Designing a nanobody against molybdopterin adenylyltransferase

The target, molybdopterin adenylyltransferase from Betaproteobacteria: MTTPTPNQANAQANAQANEQAPKQANEHAQRQPRKHPDEIVIGLVSISDRAATGVYEDKGIPALQEWLGAALSSPWQVVTRLIQDDAPTISATLIELVDEVGCDLVLTTGGTGPARRDVTPEATLAVATKDMPGFGEQMRQISLNFVPTAILSRQVAVIRETAAHAALIINLPGQPKSIKETLEGLREADPGGTVKVPGIFAAVPYCIDLIGGPYVETNAEVVKAFRPKSAQRAPRPA

The starting nanobody: EVQLVESGGGLVQAGGSLRLSCVASGITLSGRVVAWYRQPPGNERDWVATIYKELLFYADSVKGRFTVSRDNAKNTLYLQMNSLEPEDTATYYCWDVRDNIWGQGTLVTVSS

Predicted starting complex, target first:
């Protein structure tokens, strides 16, 4: 890493969470070593009052883990959190996963509707250094193929960048079946399963490249990641 | 084996103060996201405060009256509650967000 991005310029973009972000970099816990240079560390956060208090079994994280196991062909590991729908708790959790744990990608489920306790987008924006509006736009376009109320969804995606690290954070739909559709996109029934509407995960590996993360590869039968030719490289040996 | 144990609850008159403690065993609280929640009788749990390192967050209903602090040497989280009102009556819970561990709770009753 020869040209790190200064954290100070980006820390001024957001209000409460950035002002209160930890400043003790050399006293932070050492990041977990990577078993492989291409290994992506993924945070999975399920945001649900009922699941976090034990009233209801969370199905979001298991669905995400299953999908990732099918979709990723490069090395990966996950860190999970199950939390309540409170904006400061959500923001603090995202900061911990990016700044301390070193996640390259954080995927959240829950809290993206218009209800009073649906605060995930606001909590996510509060910790961002860059807004990534195209992800939310594409997620809503995918959902509009199924229901007109997709416009009520407020999912966002952001980059959180520190002096040492950067991560992509994406709010996913709360329903497990919608998670797969959002990530993979929609295909024509015939012929050959042509992609009708691209899923957002097609753009995720290249986004991770651009922010300095590992080179993520996917199983094209699940989701074909896109890179321009200039960004493609020979795979490393297994 | 991992436990969070709250204490310090009791009966207090409106306008009074109490300090709650949450002692952790089997995990180290420093560097973790930890929160206080409360459950009024017959109601759902409400968020009270969250602490992560130097970051402190409070619910609007308790700002200026409640203060969260941490003693890392004792592996203990505190909630100082001042200017208590009858609406503060609840069972108070400490919550380790990372591992989703809740304490048993401690009852606070504020009489008018």
């Amino acid at each position: 890493m020869t040209t790190p991005t200064p954290n100070q310029a980006n820390a001024q973009a957001n209000a409460q969470a950035n002002e209160q972000a930890p400043k003790q970099a050399n006293e932070h816990a050492q990041r977990q070593p990577r078993k492989h240079p291409d290994e992506i560390v993924i945070g999975l956060v399920s945001i649900s009052d009922r699941a976090a208090t034990g009233v209801y079994e969370d199905k979001g994280i298991p669905a995400l883990q299953e999908w990732l196991g099918a979709a990723l062909s490069s090395p990966w590991q996950v860190v999970t959190r199950l939390i309540q729908d409170d904006a400061p708790t959500i923001s603090a959790t995202l900061i911990e996963l990016v700044d301390e744990v070193g996640c390259d990608l954080v995927l959240t489920t829950g809290g993206t509707g218009p209800a009073r306790r649906d605060v995930t987008p606001e909590a996510t924006l509060a910790v961002a250094t860059k807004d990534m509006p195209g992800f939310g736009e594409q997620m809503r376009q995918i959902s509009l193929n199924f229901v007109p109320t997709a416009i009520l969804s407020r999912q966002v995606a952001v980059i959180r960048e520190t002096a040492a690290h950067a991560a992509l954070i994406i709010n996913l739909p709360g329903q497990p079946k919608s998670i797969k559709e959002t990530l993979e996109g929609l295909r024509e029934a015939d012929p050959g399963g042509t992609v009708k509407v691209p899923g957002i995960f097609a753009a995720v590996p290249y986004c991770i490249d651009l922010i300095g993360g590992p080179y993520v590869e996917t199983n094209a039968e699940v989701v074909k990641a896109f890179r321009p030719k200039s960004a493609q490289r020979a795979p490393r040996p297994a | 084996e991992v436990q969070l144990v709250e204490s310090g609850g009791g009966l207090v008159q409106a306008g009074g103060s109490l300090r709650l403690s949450c002692v952790a065993s089997g995990i180290t609280l420093s560097g973790r996201v930890v929160a206080w929640y409360r459950q009024p009788p017959g109601n759902e749990r409400d968020w009270v405060a969250t602490i992560y390192k130097e970051l402190l967050f409070y619910a609007d209903s308790v700002k200026g009256r409640f203060t969260v602090s941490r003693d890392n040497a004792k592996n203990t989280l505190y909630l100082q509650m001042n200017s208590l009102e009858p609406e503060d009556t609840a069972t108070y819970y400490c919550w380790d967000v990372r591992d989703n561990i809740w304490g048993q709770g401690t009852l606070v009753t504020v009489s008018s």

The site comprised a helical stretch of the target from P88 to E100, a strand carrying R81 and I83, and the connecting loop with Q84 and D86. The binder met it with all three CDRs and several aromatic framework residues. Numbering is sequential along each chain, not by an antibody scheme.

Both the structures and the effect of each swap were inferred from computer predictions, not measured. Every round altered the best binder so far, called the baseline.

1. Versus the baseline, L55T with V97Y was predicted to bind far worse. In CDR2, L55 had rested against target Q20 and A21, while V97 in CDR3 had grazed target R81, I83, T89 and T93. The variant could not be placed reliably. Tyrosine may have been too bulky, but neither swap was tested alone, and both were dropped.

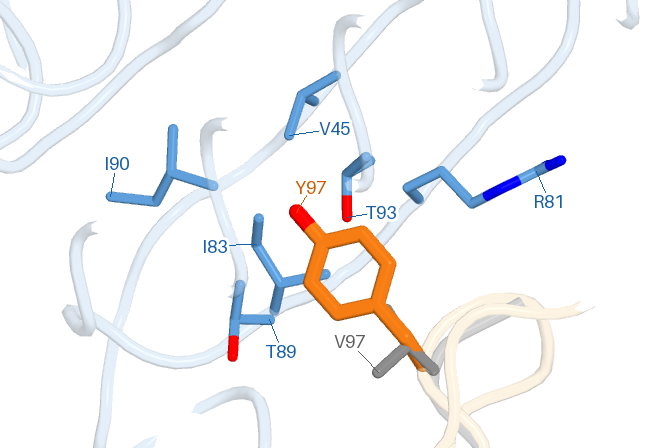
V97Y laid onto the earlier pose, with the old side chain gray, the new one orange, and target residues including R81, I83, T89 and T93 blue. Here and below, any dashes link polar atoms that lie close in one sampled model; the description keeps to bonds found in a majority of the models.

2. In terms of predicted binding, L56I with R98N made the binder far superior to the baseline. In CDR3, R98 had held its positive charge beside target R81. Neutral N98 still lay against R81 and added a hydrogen bond to target E96, plausibly replacing repulsion with attraction. In CDR2, position 56 lost a backbone hydrogen bond to target Q20. Both swaps were kept.

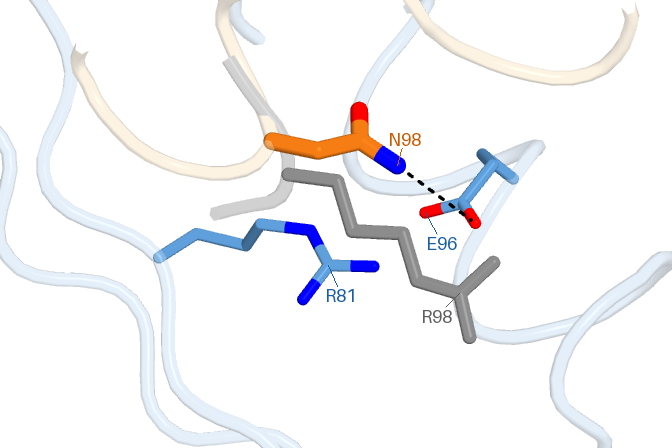
R98N beside target R81 and E96.

3. In silico, the N98S variant's affinity declined sharply relative to the baseline. Serine preserved the hydrogen bond to target E96 but no longer leaned on R81. The binder shifted, losing contacts with target Q20, T89 and A52. Asparagine's extra reach therefore seemed important, and N98 stayed.

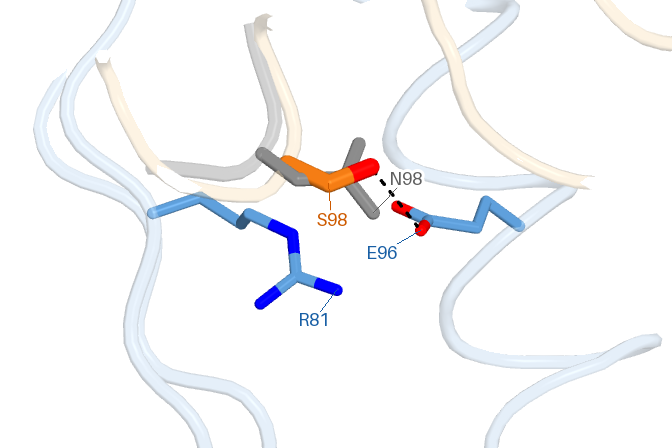
N98S beside target R81 and E96.

4. What G31N and Y52F did, basically, was boost predicted binding. In CDR1, G31 had only brushed target E96, whereas N31 settled against target E100. In CDR2, F52 met target I95 and E96 as tyrosine had, suggesting that the hydroxyl was dispensable. Their contributions could not be separated, and both entered the baseline.

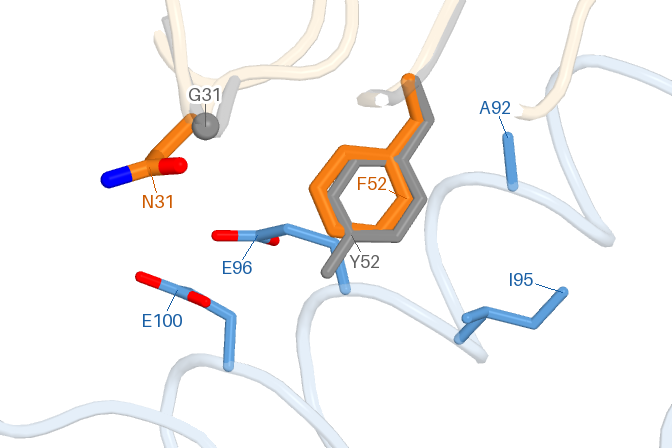
G31N and Y52F near target I95, E96 and E100, with the old binder laid onto the new pose.

5. Under T50S, the computed affinity moved steeply downward. This CDR2 position formed a hydrogen bond to target T89 both before and after, so the contacts did not explain the loss. The pose shifted, perhaps because threonine's methyl group had helped seat the binder. T50 remained.

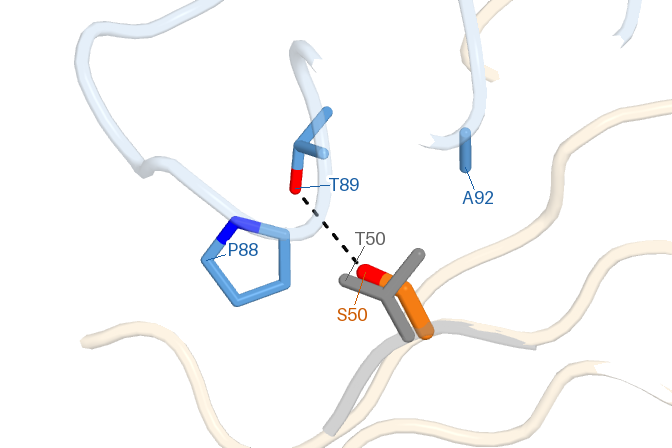
T50S beside target P88, T89 and A92.

6. With V33F and L55I, the binder was predicted to grip the target far worse. V33 in CDR1 had fitted against target A92 and E96, and L55 by now touched target I95. No dependable pose emerged. A phenyl ring may have crowded the helix, although the swap at 55 could also have contributed. Neither was kept.

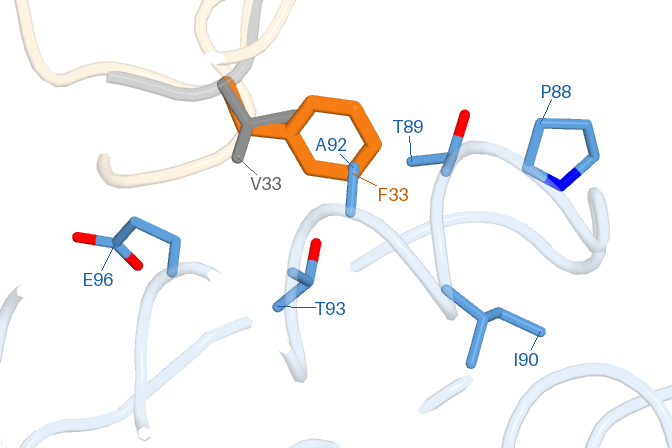
V33F laid onto the earlier pose, near target A92, T93 and E96.

7. Versus the baseline, I56L bound about equally well in the prediction. I56 had lacked a stable partner, and leucine's backbone hydrogen bond to target Q16 brought no evident benefit. This reversal suggested that R98N had supplied the gain in round 2. The baseline retained I56.

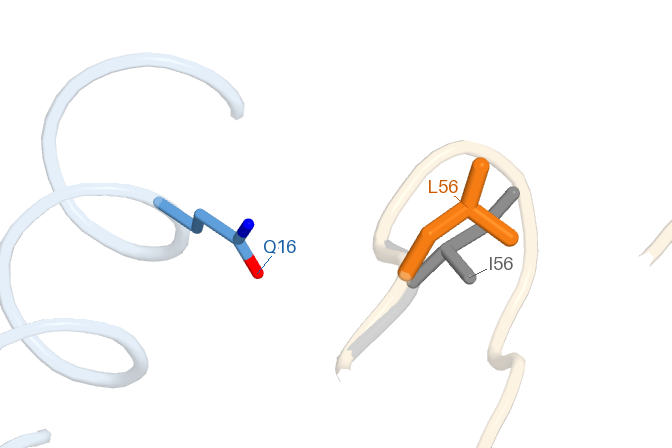
I56L near target Q16, with the old binder laid onto the new pose.

8. In terms of expected binding, N31G with N98R made the binder inferior to the baseline. Glycine gave up the contact with target E100, and arginine again brought positive charge close to target R81. Binder L55 and V97 also lost their respective contacts with target I95 and T89. Renewed repulsion was a plausible cause, though not isolated. Both reversions were discarded.

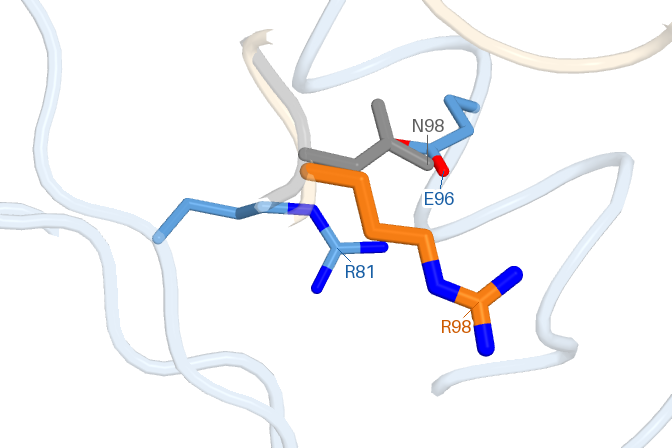
N98R near target R81 and E96, with the old binder laid onto the new pose.

9. In silico, the affinity of the V33K and F52I variant fell far below the baseline's. V33 and F52 had together covered target A92, I95 and E96, and the variant found no trustworthy placement. Despite the acidic residues nearby, lysine may have been too long, or the lost ring may have mattered. The baseline stood.

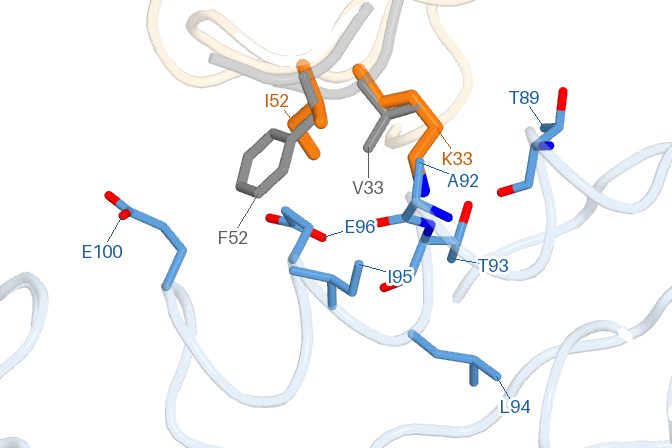
V33K and F52I laid onto the earlier pose, near target A92, I95, E96 and E100.

10. What E54D did was leave modelled binding essentially as it was. The pose moved, but neither acid at this CDR2 position engaged the target consistently, which probably made its length unimportant. E54 was retained.

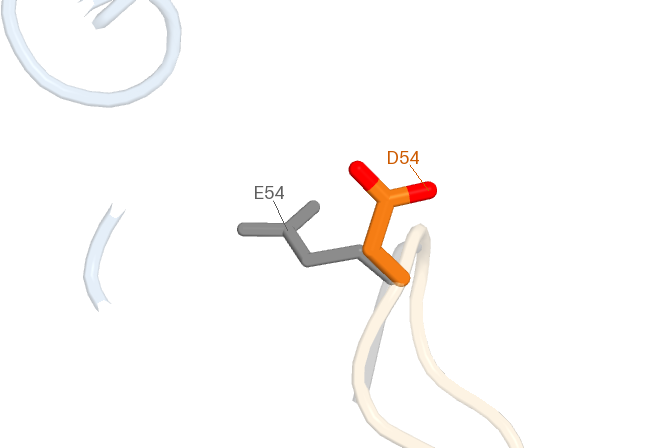
E54D with the old binder laid onto the new pose and no target residue close enough to draw.

11. Under F57W, the predicted affinity moved upward. F57 in CDR2 had lain against target P88 alone, while tryptophan also reached A92 and I95. Its larger ring system presumably buried more of this nonpolar face of the helix. W57 was carried forward.

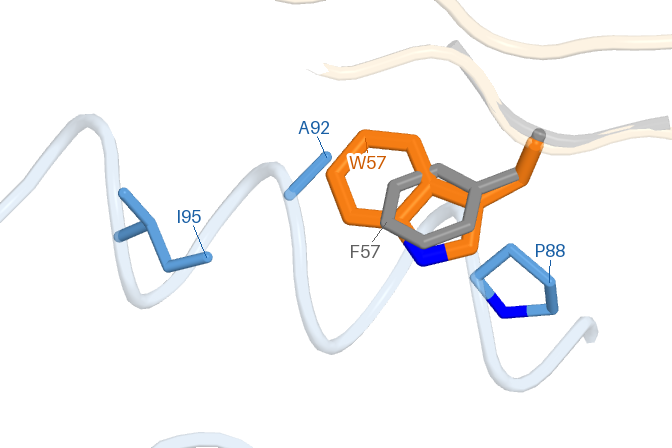
F57W beside target P88, A92 and I95.

12. With T50I, the binder was computed to grip the target better. Isoleucine traded the hydrogen bond to target T89 for packing against P88 and T89. The gain came even though binder V97 lost contact with T89 and binder D46 approached the similarly charged target D86. Together with round 5, this suggested that branched, nonpolar bulk mattered more here than a hydroxyl. I50 joined the baseline.

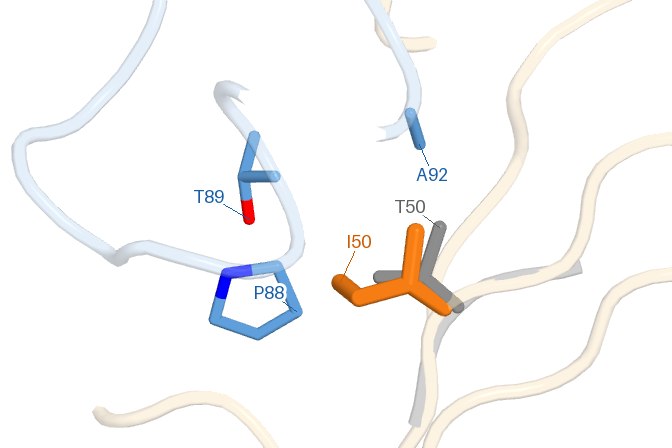
T50I near target P88, T89 and A92, with the old binder laid onto the new pose.

13. Versus the baseline, L55D with V97H was predicted to bind far worse. Aspartate lost leucine's contact with target I95. Histidine gave up valine's contact with target I83 and formed hydrogen bonds to target R81 and T93. Binder Y37 and W95 also lost packing against the target's loop. The new polar bonds apparently could not repay these losses, and both swaps were dropped.

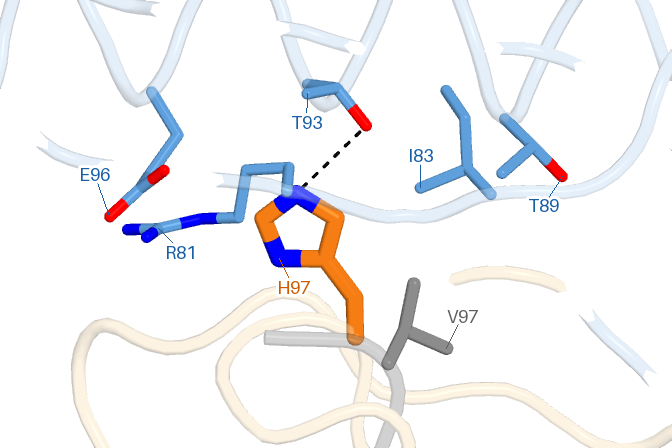
V97H among target R81, I83, T89, T93 and E96.

14. In terms of modelled binding, K53T with I56V left the binder inferior to the baseline. K53 in CDR2 had formed a salt bridge with target E100, whereas threonine found no lasting partner. V56 merely skimmed target Q12, and the pose shifted. The lost charge pair seemed the likelier cause, although it was not tested alone. Neither swap was kept.

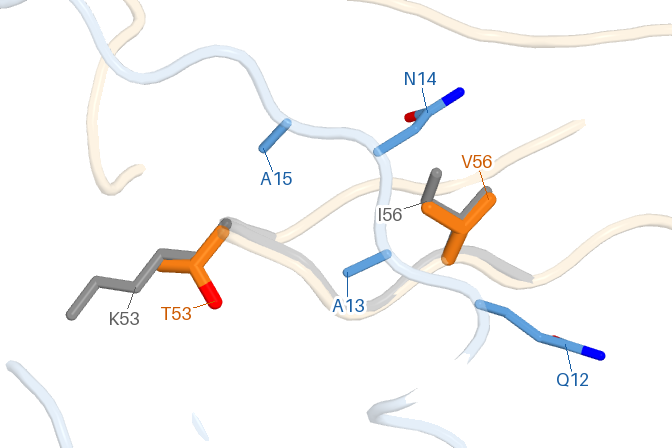
K53T and I56V with target Q12 to A15, the old binder laid onto the new pose.

The best design came from round 12, carried G31N, T50I, Y52F, L56I, F57W and R98N, and was predicted to bind far better than the start: EVQLVESGGGLVQAGGSLRLSCVASGITLSNRVVAWYRQPPGNERDWVAIIFKELIWYADSVKGRFTVSRDNAKNTLYLQMNSLEPEDTATYYCWDVNDNIWGQGTLVTVSS

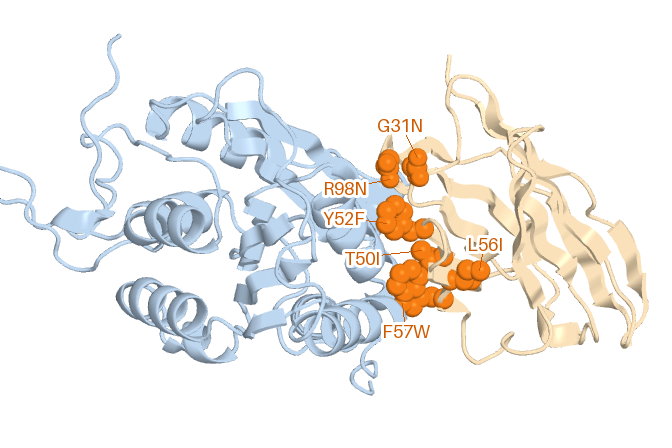
The final complex, with the target pale blue, the binder pale orange, and side chains that differ from the start as orange spheres.

Overall, the predictions favored nonpolar coverage of the target's helix, with branched I50, broad W57 and aromatic F52, flanked by V33 and L55. Around this patch they favored neutral N98 between target R81 and E96, and positive K53 and polar N31 beside target E100. Binder Y37, W47, W95 and W102 held the target's loop, and V97 met its strand, while binder positions 54 and 56 tolerated conservative single swaps.

The predictions argued against serine at binder positions 50 and 98, and probably against positive charge at 98. On the weaker evidence of paired swaps, they also discouraged large side chains at 33 or 97, an acid at 55, and removal of the charge at 53.